# Substitutions in a minibinder against a fumarylacetoacetate hydrolase family protein

A tyrosine at the start of a proline-rich stretch of loop lay at the centre of the site on the target, a fumarylacetoacetate hydrolase family protein from Pseudomonadota. Every structure and binding effect described here was predicted by computation, not measured.

Target sequence: MKIARFMVQGRTGYGVVIDETGIVEPTADFRSRHPDIRSVLAADATQALARDVAGRPAGFTLDAVMLLPPLAPENKLVCVGINYRKKYPLEGVPPPDPDHIIVFAKHHDAMVGHGEPLELPLGLAAESFDYEGEITLVIGKGGRHIARETALAHVAGCTILNDGSVRGWQKQSLHAGKNFARSGGCGPWIVTADEFGDLGQLSLTTRVNGELRQQTDVGQMIFQPDELIAYISHFTPLHPGDLIATGTPEGAGGSFSPPRFLKAGDHIEISVSGVGTLRNRVGA

Starting minibinder, 66 residues: MLNDKEFKKFLKRLLRRAREKGASEEDVEKVRVFMETLWNDGQFYSIDHWARNEDKLVKMILKALR

Computed backbone of the complex, before any changes:
């Protein structure tokens, strides 16, 4: 099941995406019990949502709404740094694997939904504006101190992150470089675990203006999803609707020589198998 | 973590050491591109690691240039 968060006529809503063209909102009665996606996940009500929308026609086309990041304002996004081995211009001197899982936060203001323009940074910051495609986990059942052996049972779904980065600022402050307003994308929707199947088989591609820039799968991660969940839940409780972005593979713009940073008008497409494609254009 | 000034100082020292060990200017340029690519790709953990293990990095670089 594909679950989208959206804005229409000045209100926020959620619904089930059908045929990747339409949205079926749950009934008013269902929405009174479960006002947002995180409350559906908290109640373990995704099957009840599927039943509520079954057989009803789409109330909106995707073009009739503004898709939002499928992240509630109350929820957190924890991002993992350096979680793939990458190639650089000097072969034989690989960067070492991290000794520990590296994490940072992205704020809600740093992201736009699918189809919305990314904000090009002002001034010199625009010269190092970069993309990072990331397979992103959606927490269903919450927990703290989650054991690796049970960690994957906490994954209700997946979505996609463009971990937008301003490398010039990131060099001074990781947090600042990762949190420029509207510099990244998240979406297009959540796909529930029953639809995407085996998490271990998910793959990702990133294209910029149609050119393949990134390509990987879950098997290439240095730290696997179960290990990420266990590590993160040690220092913070995971809540229903929290997101974990699992890192980006080789091929971000800064990894090229000369660098291939984003420019106004660039189109970024990040596809995850079984989830869909996150699309954003860099605005002027 | 290294800031821009500390990174530039580290890079300058690394390039000098490569020259002292016989690296050509073409090879020194390969080392510069490598380190600047890591820096531009946000690989700060890796750069911090190498800054703490500079002698090992120099040996690995010279081996890779052969």

Binder helix 2 lay against this tyrosine, target Y88, and reached target K86, K171, G254 and S255. Helix 3 met the target around P96 to I102, while helix 4 covered target L90, G92 and V93. Each design was made from, and compared with, the best one so far, called the baseline.

## Helices 2 and 3 along the target loops

The first substitution, V33M, replaced a helix 2 valine that rested on target P89. It was predicted to impair binding. The methionine only grazed target P89 and S257, suggesting that a long, flexible side chain fitted the proline ring less well than a branched one.

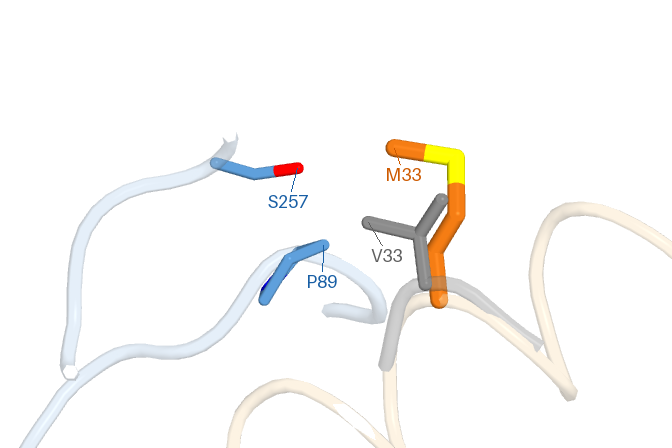
V33M is shown with the old side chain in gray, the new one in orange, and target P89 and S257 in blue. These views use one predicted model apiece and draw its polar contacts as dashes; some don't hold up in repeat predictions, and the text doesn't count them.

S46D changed a helix 3 serine that lightly touched target I82, P95 and P96. Predicted binding was impaired. The aspartate met target P96 and hydrogen-bonded to Y88, while binder D41 lost its own bond to that tyrosine. A charge beside the prolines may have been costly, as may the rearrangement around Y88.

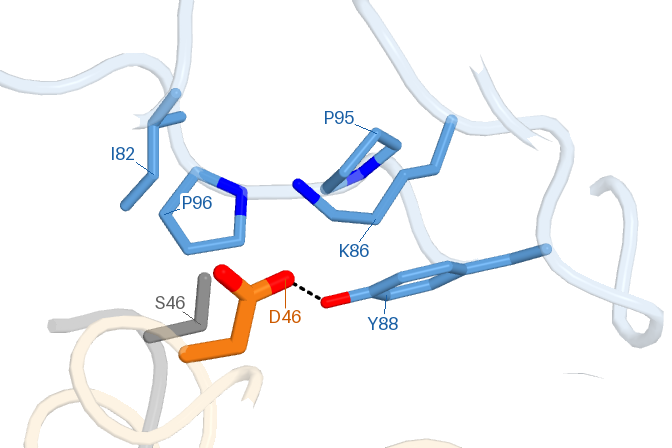
S46D is shown with target I82, K86, Y88, P95 and P96.

Binder Y45 lay against target I82, P98 and I102 and hydrogen-bonded to the side chain and backbone of D99. The substitution Y45Q was predicted to impair binding. Glutamine kept only the I102 contact, so a polar tip apparently could not stand in for the ring and its hydroxyl.

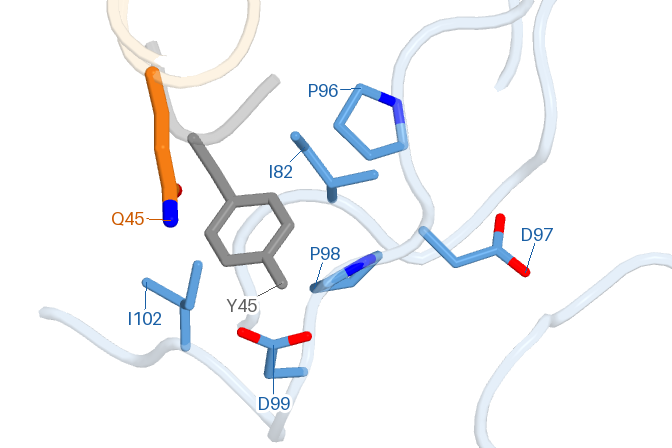
Y45Q is shown with target I82, P98, D99 and I102.

N40W replaced a helix 2 asparagine that hydrogen-bonded to target K171 and touched G254. This design had weaker computed binding. Tryptophan spread across target S128, R167, K171, G254, P259 and F261 but made no hydrogen bond. The broader contact probably did not repay the lost polar interaction.

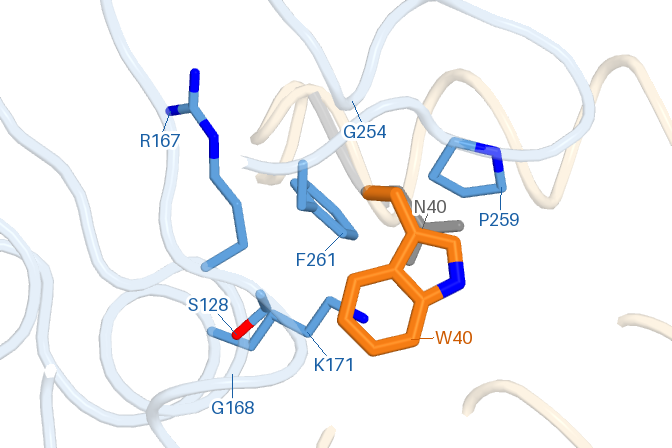
N40W is shown with target S128, R167, K171, G254, P259 and F261.

Y45L put an aliphatic residue in place of the binder tyrosine that spanned target I82, P98, D99 and I102. The prediction was again for impaired binding. Leucine kept both isoleucine contacts but lost P98 and D99, implying that hydrophobic contact with the isoleucines was not enough.

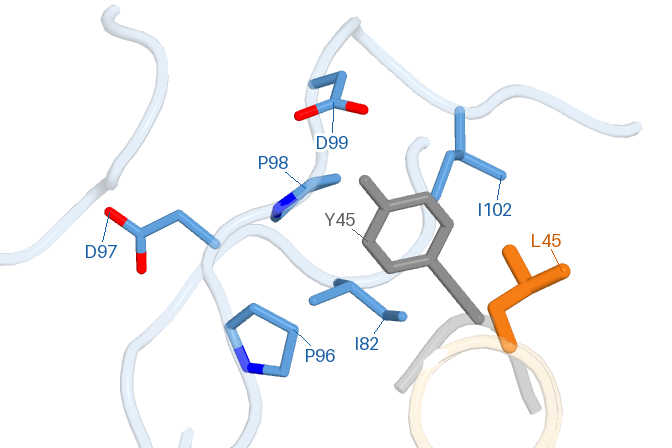
Y45L is shown beside target I82, P98, D99 and I102.

Binder D41, on helix 2, formed a salt bridge with target K86, hydrogen-bonded to Y88 and touched G254 and S255, although it sat near the like charge of D130. Neutralizing it with D41Q was predicted to impair binding. Glutamine retained only G254 and S255, so the bonds to K86 and Y88 seemed to outweigh any repulsion from D130.

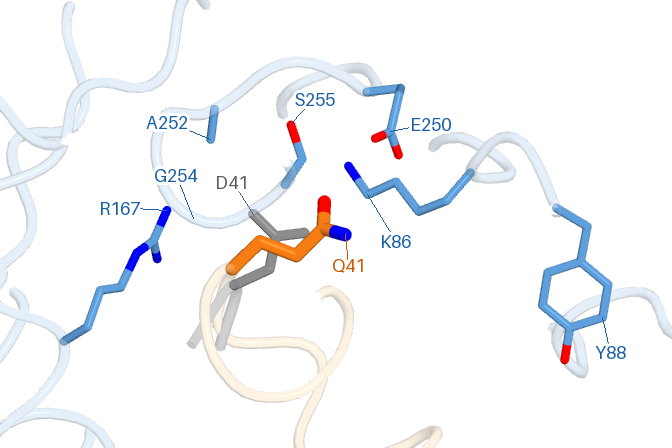
D41Q is shown with target K86, Y88, G254 and S255.

Y45N exchanged the tyrosine that reached target I82, P98, D99 and I102 for a short amide. Modelled binding was impaired, and the asparagine merely brushed I82 and I102. Like glutamine and leucine, it probably lacked the length and flat surface needed to cover P98 while bonding to D99.

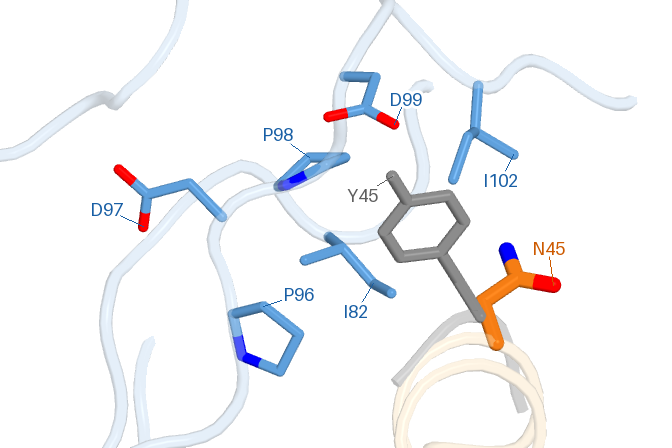
Y45N is shown near target I82, P98, D99 and I102.

## The target loop from Y88 to P96

F34V removed a helix 2 aromatic ring nestled among target Y88, L90 and V93. It was predicted to impair binding severely. The complex could not be modelled reliably, so no new contacts could be assigned. Valine may have been too short to fill this bend in the loop.

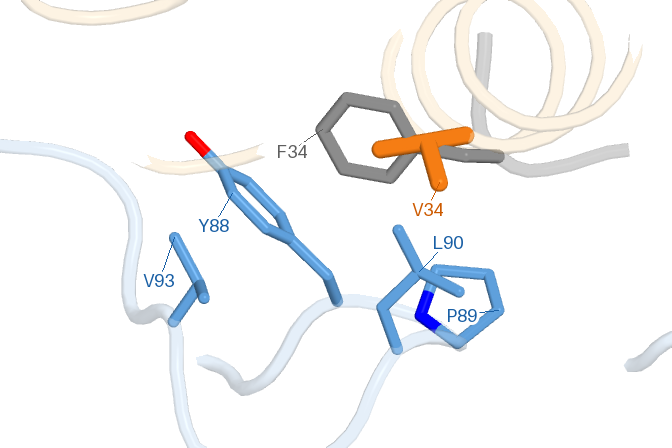
F34V is shown with target Y88, P89, L90 and V93.

On helix 4, A64L enlarged an alanine that sat against target L90 and G92. Predicted binding fell below the baseline. The leucine touched target G92 and V93, while binder I61 lost its contact with V93, suggesting that the added bulk disturbed the close fit of helix and loop.

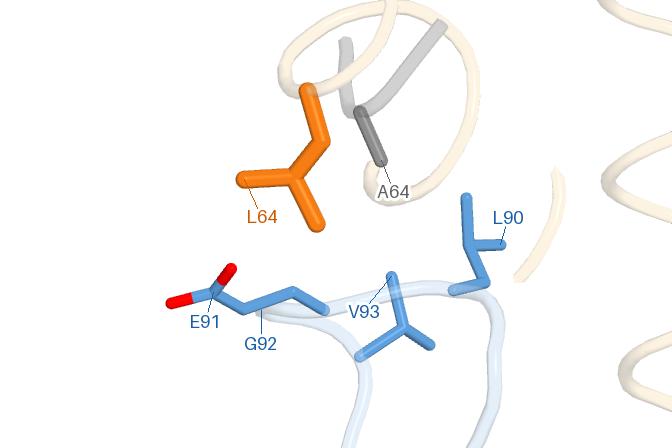
A64L is shown with target L90, E91, G92 and V93.

S46A removed the hydroxyl from the binder serine at the edge of target I82, P95 and P96. The substitution was predicted to improve binding greatly, and this design replaced the starting sequence as the baseline. Alanine settled against both prolines, and binder W50 gained contacts with target V93, P94 and P95, although binder Y45 and I61 lost target I82 and V93, respectively. Together with S46D, this suggested that a small nonpolar residue let helix 3 lie closer to the prolines.

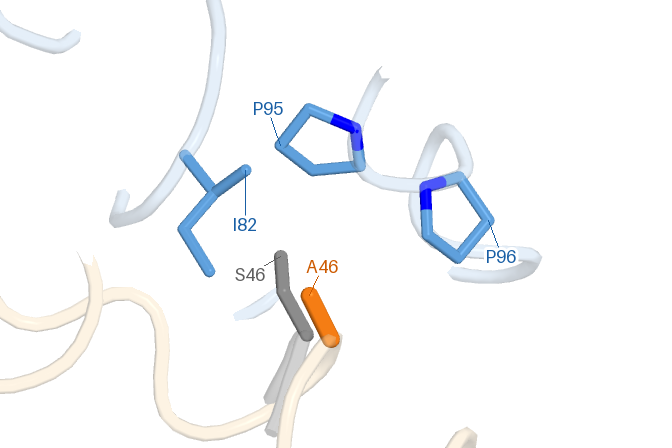
S46A is shown with target I82, P95 and P96.

L38I moved the branch point of a helix 2 leucine that leaned on target Y88. Predicted binding was essentially unchanged, and the baseline was kept. Isoleucine also contacted Y88, so either isomer appeared to supply adequate hydrophobic surface.

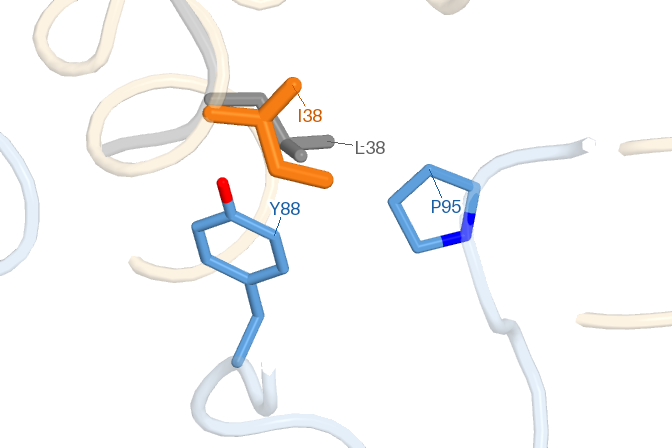
L38I is shown with target Y88 and P95.

F34H placed a smaller, polar ring where the binder phenylalanine met target Y88, L90 and V93. It was predicted to improve binding and joined S46A in the baseline. Histidine preserved those contacts and added hydrogen bonds to the backbone of L90 and V93. Elsewhere, binder L38 reached target P95 and binder I61 regained V93. Unlike valine, histidine probably still filled the bend, while also satisfying backbone groups that phenylalanine could not.

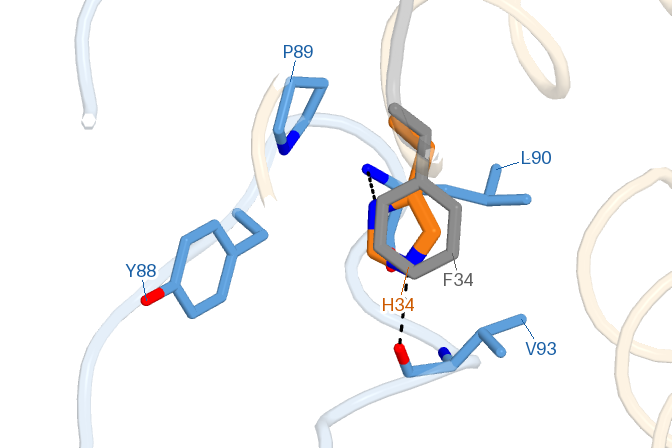
F34H is shown with target Y88, P89, L90 and V93.

V33I slightly enlarged the binder valine on target P89. The predicted effect was neutral, and the substitution was not retained. Isoleucine held the proline contact that methionine had loosened, consistent with a preference for branching close to the backbone.

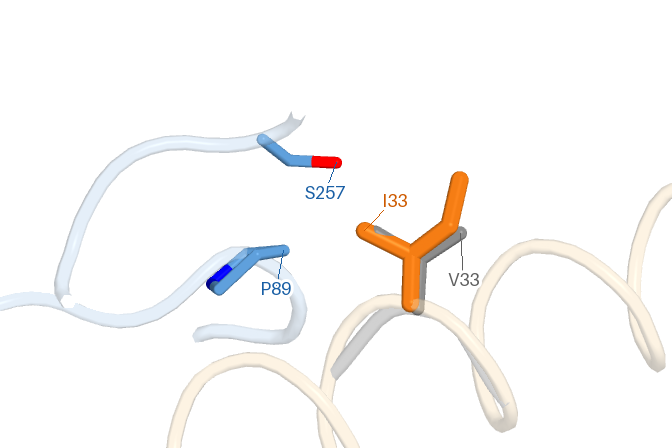
V33I is shown with target P89 and S257.

## Helix 1 and the surroundings of target Y88

One design combined D4E, V33I and L38I. In the baseline, binder D4 on helix 1 skimmed target K171, V33 rested on target P89, and L38 touched target Y88 and P95. Computed binding stayed about the same, so the baseline stood. Each new residue kept its predecessor's contacts, as might be expected of conservative changes, and small shifts elsewhere brought no evident net benefit.

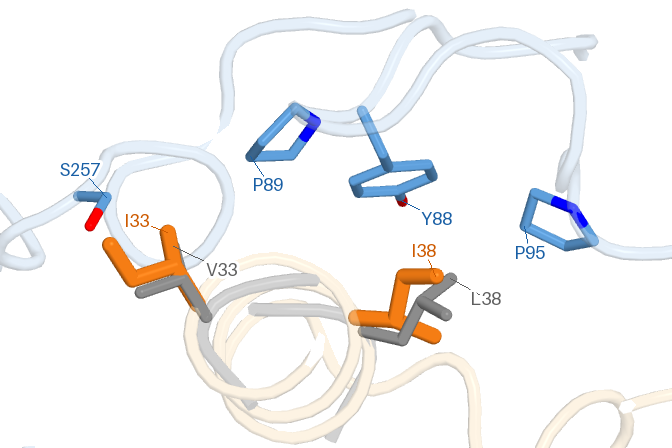
L38I and V33I are shown with target Y88, P89, P95 and S257.

Another design combined A18L, L38I and Q43E. Binder A18, on helix 1, had no persistent contact with the target. Binder L38 and Q43, the latter in the loop between helices 2 and 3, both touched target Y88 and P95, and Q43 also hydrogen-bonded to Y88. Together the substitutions were predicted to improve binding, and all were carried forward.

Binder E43 formed a salt bridge with target K86 and lay against I82 and Y88. Binder I38 kept the leucine's contacts, and L18 still had no lasting target partner. Nearby, binder F44 exchanged target Q170 and K171 for L174. The salt bridge was a plausible source of the gain, since L38I alone had been neutral on an earlier baseline. However, neither Q43E nor A18L was tested separately, so no single substitution could be credited.

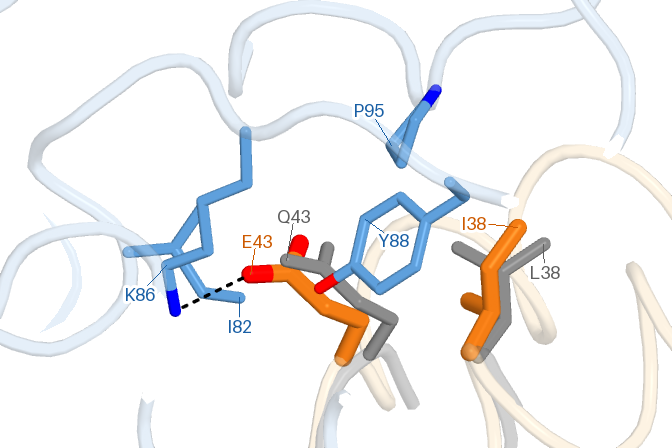
Q43E and L38I are shown with target I82, K86, Y88 and P95.

## The whole interface

The best design carried A18L, F34H, L38I, Q43E and S46A. Its interface was modelled with confidence, and its predicted binding was greatly improved over that of the starting design.

Final sequence: MLNDKEFKKFLKRLLRRLREKGASEEDVEKVRVHMETIWNDGEFYAIDHWARNEDKLVKMILKALR

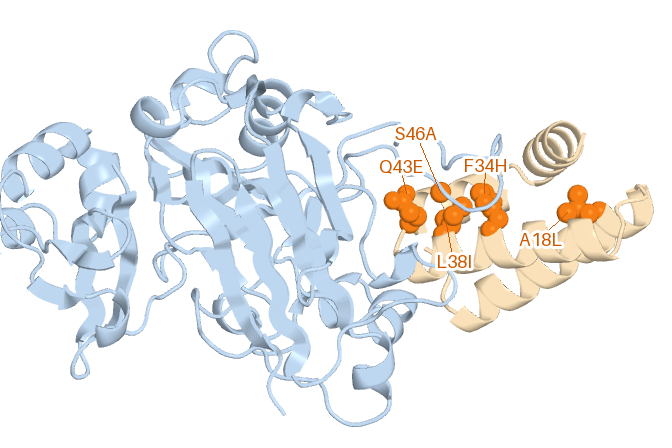
The final complex is shown with the target in pale blue, the binder in pale orange, and side chains that differ from the start as orange spheres.

The predictions favored a binder that closely followed the target loop from Y88 to P96. Binder position 34 called for a ring, preferably a histidine able to hydrogen-bond to the loop backbone. Position 46 was best small and nonpolar, with binder W50 lying along the neighbouring target prolines. Around this core, the favored polar residues were aspartate at 41 for target K86 and Y88, tyrosine at 45 for target P98, D99 and I102, and asparagine at 40 for target K171. A glutamate at 43, also facing target K86, was supported only in combination.

Valine or isoleucine served at binder position 33, and leucine or isoleucine at 38. The predictions argued against valine at 34, aspartate at 46, glutamine at 41, amide or aliphatic replacements at 45, and the larger methionine at 33, tryptophan at 40 and leucine at 64.